Scientist: How does a binder grip a site made largely of loops, where exposed backbone needs hydrogen-bond partners and the side chains beside it are greasy? The target is a thioredoxin domain protein from Bacteroidota, and the binder is a nanobody, numbered sequentially rather than by an antibody scheme.

Target: MITEWKEAKELAEKENKQILIILTGSEWCAPCKKMDKKVIENPEFKKYAEENLIVFLIDLPGGGLVINSKVYQDYEKFKNKYESIALPSLILTENDGTKIRTLKGKMFRLENVMKQLEFE

Starting nanobody: QVQLVESGGGLAKPGGSLRLSCVATGTISSDSIMGWYRQAPGKDRELVAEIVSGRTPKYADSVKGRFTISRDDAKNAVYLQMSDLKSEDTAVYYCNILDIRRGPPFVILTNYWGQGTRVTVSS

Backbone model:
Amino acid sequence: MITEWKEAKELAEKENKQILIILTGSEWCAPCKKMDKKVIENPEFKKYAEENLIVFLIDLPGGGLVINSKVYQDYEKFKNKYESIALPSLILTENDGTKIRTLKGKMFRLENVMKQLEFE
Amino acid sequence: QVQLVESGGGLAKPGGSLRLSCVATGTISSDSIMGWYRQAPGKDRELVAEIVSGRTPKYADSVKGRFTISRDDAKNAVYLQMSDLKSEDTAVYYCNILDIRRGPPFVILTNYWGQGTRVTVSS
């Protein structure tokens, strides 16, 4: 997973892949932890992501969050740009950041996530 | 809608004390992170202190041992007791509340800032 947006776009272009943006809080957000366990760690997702995606991760820390931190600034920038207000959010983009879709429904349901990633 | 009102700033002598107060209108979750930030002229805004209900407060190294943050959830208030003030503490102080709303299947974050209260420490 990549935490620098410029690097994510460069690699996505080089490998001719889409970008999956993950807005999450893996250490403190209960639905985010459920998504990690049921989707992110699932072999079907991992295989699809390895073959088709560059994953750009914005993972907000629990407690002691610093508003001026890079991760919080990325969170604000990307949630505003892609109009996503909730954690967890999954946002699929072209290699240049052009929005394809913000995934809807429960992000901790594998079938729901995979059908939205694979949809043409 | 939440609005934050700061008070308690002003002029102090080196070694003196001030107490900053910030009161929020509306409802703030107990999971919220309340804090104080400051910005001196020509510098970036920096964290001074932050607190989550029931947890140990965190402080910038430059104020540790001199400043104390506290919160009163019943009043939707956060306070900064400033002691042993130094000229380098001169800044505009901003109250911040990061409200965290939890609900299945997601969590929502909303960030609130006050207008600022000026603290000047000079001889």

Colleague: Every structure and binding effect here comes from a computational prediction, with nothing measured. Each candidate is compared with the template, the best design so far.

Scientist: Is a candidate with L to I at position 98 and F to G at position 106 worse at binding than the start?

Colleague: No, it is predicted to be better, and both CDR3 changes enter the template. Residue 98 keeps target L65 and trades Y72 for I67. Glycine gives up the ring's packing on target A86, while binder I108 gains target I85. Neither change can take the credit alone.

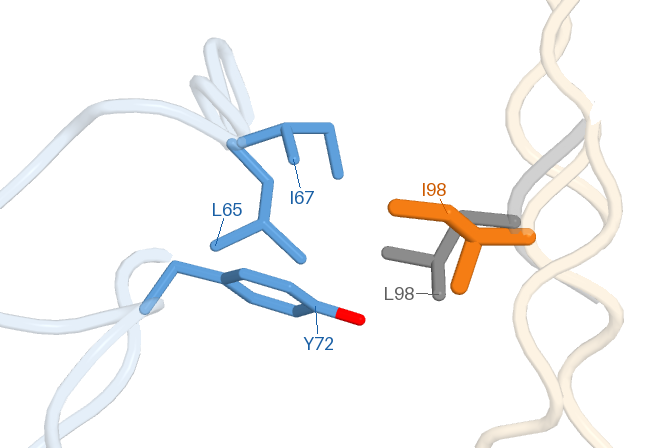
L to I at position 98 beside target L65, I67 and Y72, with the old side chain gray, the new one orange and target residues blue. Only one of the repeated predictions is pictured each time, with dashes for its possible hydrogen bonds; a bond that most other predictions lack is treated as absent in the text.

Scientist: Should I worry about V to W at position 107?

Colleague: Yes, binding is predicted to worsen, so valine stays. This CDR3 residue lies against target W28, C29 and P31 and forms a backbone hydrogen bond with L87. Tryptophan keeps all that and adds target A30, so the contacts don't explain the loss. Its bulk may fit poorly.

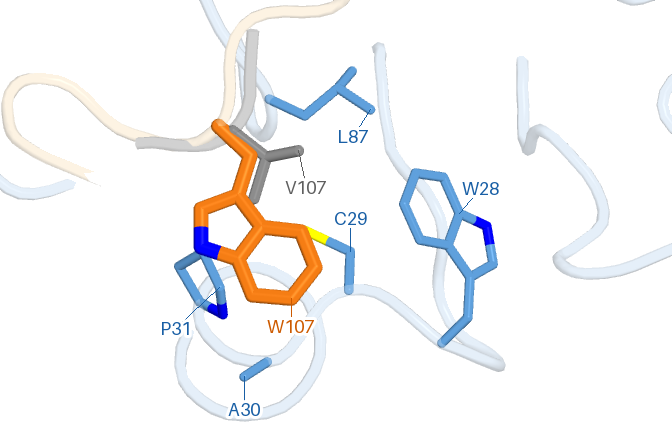
V to W at position 107, with target W28, C29, A30, P31 and L87.

Scientist: Does I to A at position 98 bring stronger binding?

Colleague: No, modelled binding weakens, and isoleucine stays. Where isoleucine rests on target L65 and I67, alanine only grazes G62 and G63. The pose shifts, and framework Y37 and R45 lose their hydrogen bonds to target I67 and N68. A methyl group seems too small to seat this loop.

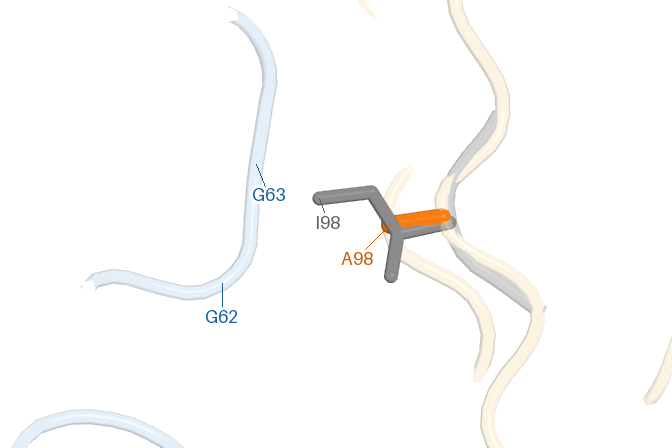
I to A at position 98 near target G62 and G63, with the old binder laid onto the new pose.

Scientist: Quick question: does E to N at position 50 improve binding?

Colleague: Yes, predicted binding goes up, and N50 joins the template. Either residue at this CDR2 position touches target G64 and hydrogen-bonds to the backbone of G64 and L65, so the contacts offer no explanation. A neutral amide may be less costly to bury than a charged carboxylate.

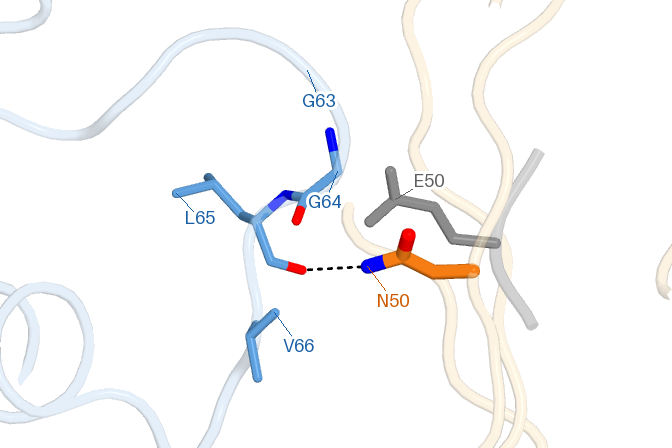
E to N at position 50, beside target G63 through V66.

Scientist: I'm deciding whether to order V to S at position 107. Better or worse?

Colleague: Far worse in the prediction, so valine stays. Serine preserves the backbone bond to target L87 but loses the packing against W28, C29 and P31. Elsewhere, binder K58 gains target V66 and binder N96 loses target I67. The backbone bond apparently needs nonpolar packing beside it.

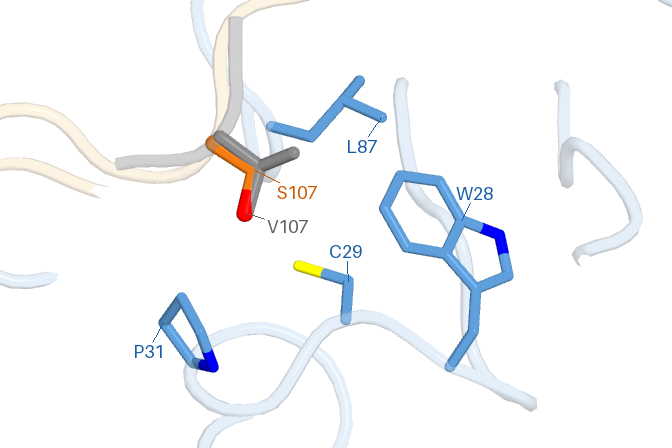
V to S at position 107, with target W28, C29, P31 and L87.

Scientist: Is I to V at position 33 worse than the template?

Colleague: No, it is predicted to bind better and becomes the template. The shorter CDR1 side chain keeps target G64 and releases L65. Binder I98 now reaches target Y72, although binder N50 loses its bond to G64. Trimming may let neighbouring residues settle more comfortably.

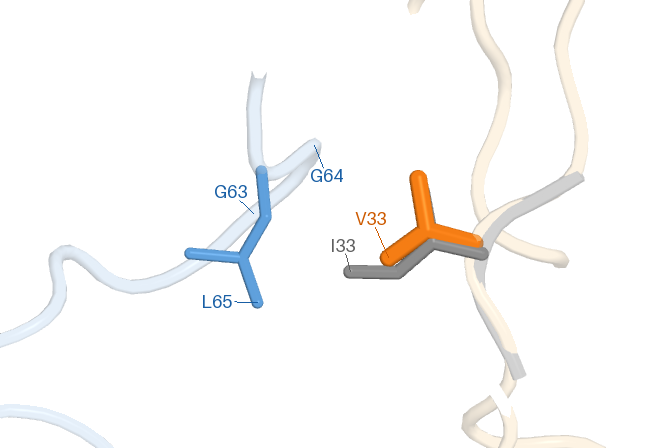
I to V at position 33, with target G63, G64 and L65.

Scientist: Should I worry about R to N at position 55 together with G to R at position 106?

Colleague: No, they seem to leave computed binding alone, and the template stands. CDR2 residue 55 only skims target G63 either way. Arginine 106 settles against target A86, which glycine hardly reaches, but the pair brings no net benefit.

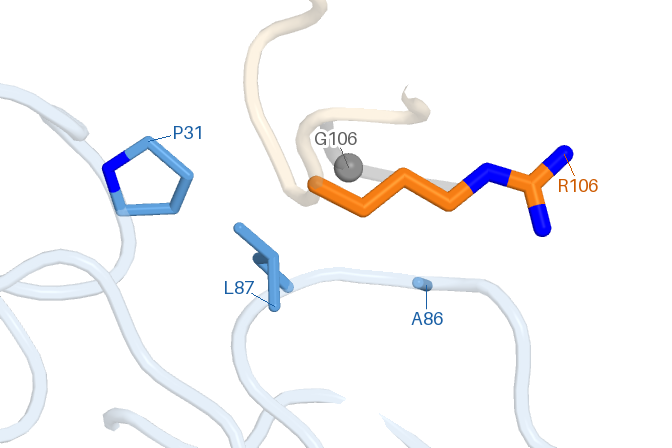
G to R at position 106, with target P31, A86 and L87.

Scientist: Do N to F at position 50 and R to K at position 102 strengthen binding?

Colleague: No, binding is expected to weaken, so neither is kept. Phenylalanine keeps target G64 and adds V66, but cannot make asparagine's hydrogen bond to the L65 backbone. Binder K58 also loses its bond to G64. In CDR3, lysine lacks arginine's steady contact with target W28. Either change could be responsible.

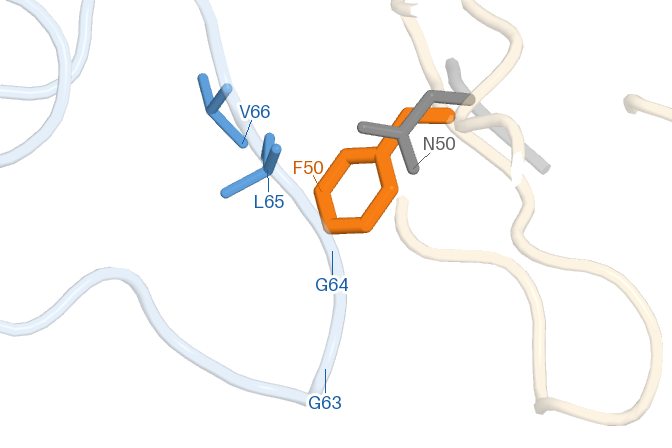
N to F at position 50, beside target G63 through V66.

Scientist: Briefly, does P to V at position 105 help?

Colleague: No, predicted binding stays about the same, and proline remains. Valine at this CDR3 position leans on target A86, which proline only brushes. Extra contact with that alanine appears to be worth little.

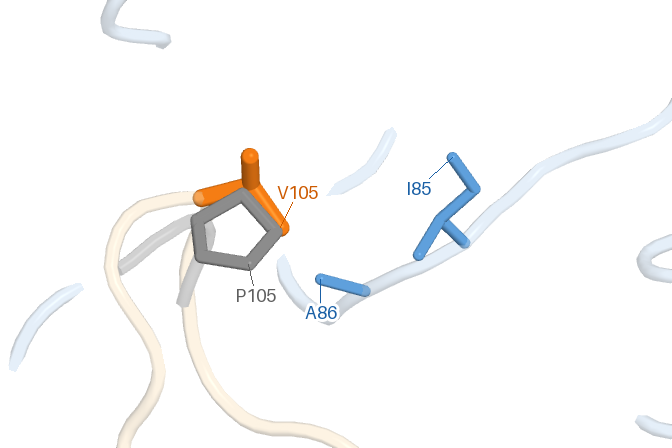
P to V at position 105, with target I85 and A86.

Scientist: If I order P to F at position 105 with G to S at position 106, is that better or worse?

Colleague: Neither; modelled binding is similar, so the template stands. Phenylalanine reaches the target's K106 and F108, while serine, like glycine, scarcely meets target P31, A86 and L87. Binder I108 and L109 lose target A86 and L87 respectively, perhaps offsetting the new packing.

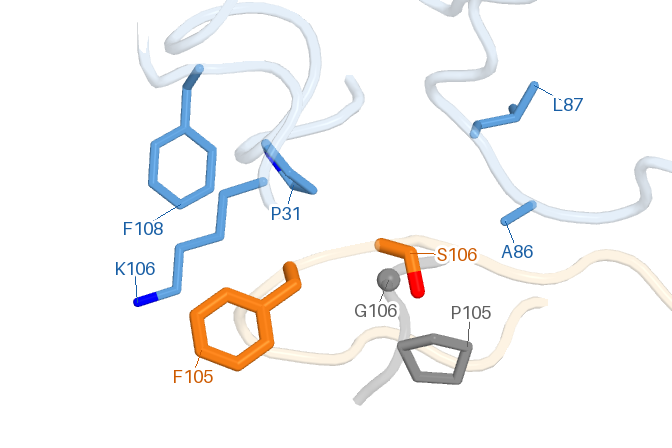
P to F at position 105 and G to S at position 106 near target P31, A86, L87, K106 and F108, with the old binder laid onto the new pose.

Scientist: Is N to G at position 50 worse at binding?

Colleague: Yes, it is predicted to be worse, so asparagine stays. Glycine loses both the contact with target G64 and the hydrogen bond to the L65 backbone. This suggests that the amide contributes something beyond being uncharged.

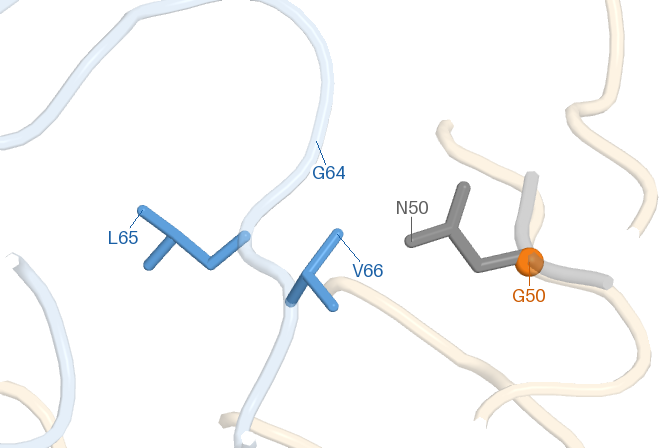
N to G at position 50, with target G64, L65 and V66.

Scientist: Is N to R at position 96 anything to worry about?

Colleague: Yes, predicted binding falls sharply, and the change is dropped. This CDR3 asparagine sits against target I67, whereas arginine only grazes Y72. Binder V33 and N50 lose their packing on target G64, and binder R45 its bond to target N68. A long, charged side chain probably unsettles the fit along that loop.

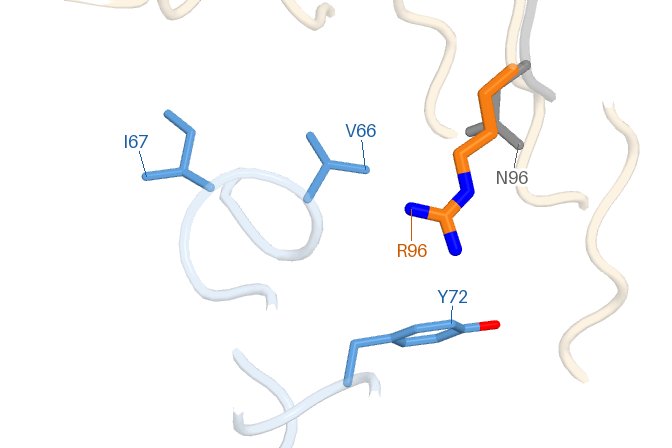
N to R at position 96, with target V66, I67 and Y72.

Scientist: Do V to A at position 33 and I to T at position 98 give stronger binding?

Colleague: No, computed binding weakens greatly, and neither is kept. Alanine retreats from target G64, while threonine loses Y72 and hardly reaches L65 and I67. A new hydrogen bond from binder N111 to target Y72 doesn't compensate. Lost nonpolar packing is a likely cause, though the changes can't be separated.

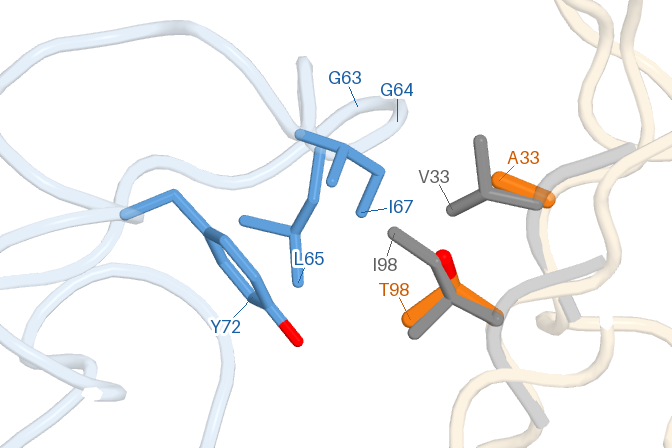
V to A at position 33 and I to T at position 98, with target G63, G64, L65, I67 and Y72.

Scientist: Quick question: does L to F at position 109 improve binding?

Colleague: No, it is predicted to bind far worse, so leucine stays. This CDR3 leucine nestles against target Y75 and L87. With phenylalanine, the nanobody can't be placed reliably, so crowding by the ring is only a guess.

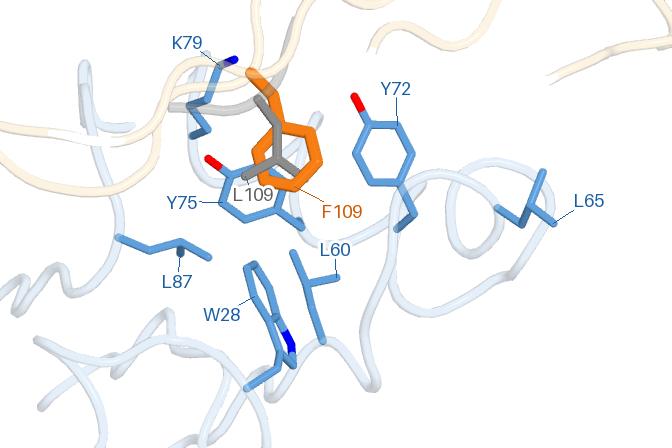
L to F at position 109, with target residues including W28, Y72, Y75 and L87.

Scientist: I'm considering ordering R to H at position 55. Better or worse?

Colleague: Neither; expected binding is about the same, and arginine remains. Both side chains only brush target G63, which suggests a peripheral position.

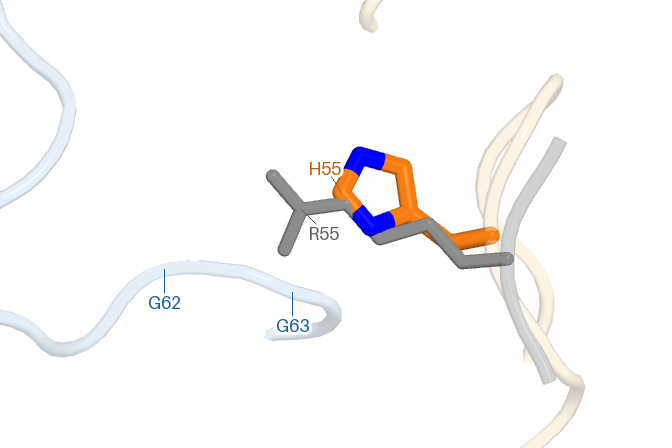
R to H at position 55, with target G62 and G63.

Scientist: Which design comes out best overall?

Colleague: The one carrying I to V at position 33, E to N at position 50, L to I at position 98 and F to G at position 106. It is predicted to bind far better than the start, with a confidently modelled interface.

Final nanobody: QVQLVESGGGLAKPGGSLRLSCVATGTISSDSVMGWYRQAPGKDRELVANIVSGRTPKYADSVKGRFTISRDDAKNAVYLQMSDLKSEDTAVYYCNIIDIRRGPPGVILTNYWGQGTRVTVSS

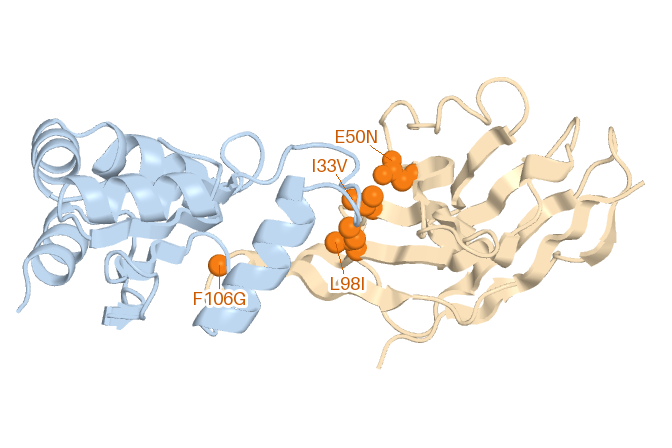
The final complex, with the target pale blue, the binder pale orange and side chains that differ from the start as orange spheres.

Scientist: So what does this target want from a binder?

Colleague: Along the target loop from G64 to N68, the predictions favor compact V33, a neutral hydrogen-bonding amide at 50, asparagine at 96 and hydrophobic I98, which also reaches target Y72. Binder K58 and framework Y37, R45, L47 and W113 line the same loop.

Further along CDR3, they favor medium-sized aliphatic side chains: V107 against target W28, C29 and P31, with its backbone bonded to L87, and L109 against target Y75 and L87. Binder R102 covers target W28, and binder I108 covers target I85 and A86. Binder positions 55, 105 and 106 look more tolerant. The predictions argue against aromatic rings at 107 or 109, arginine at 96, and side chains too small to keep their contacts at 50, 98 or 107.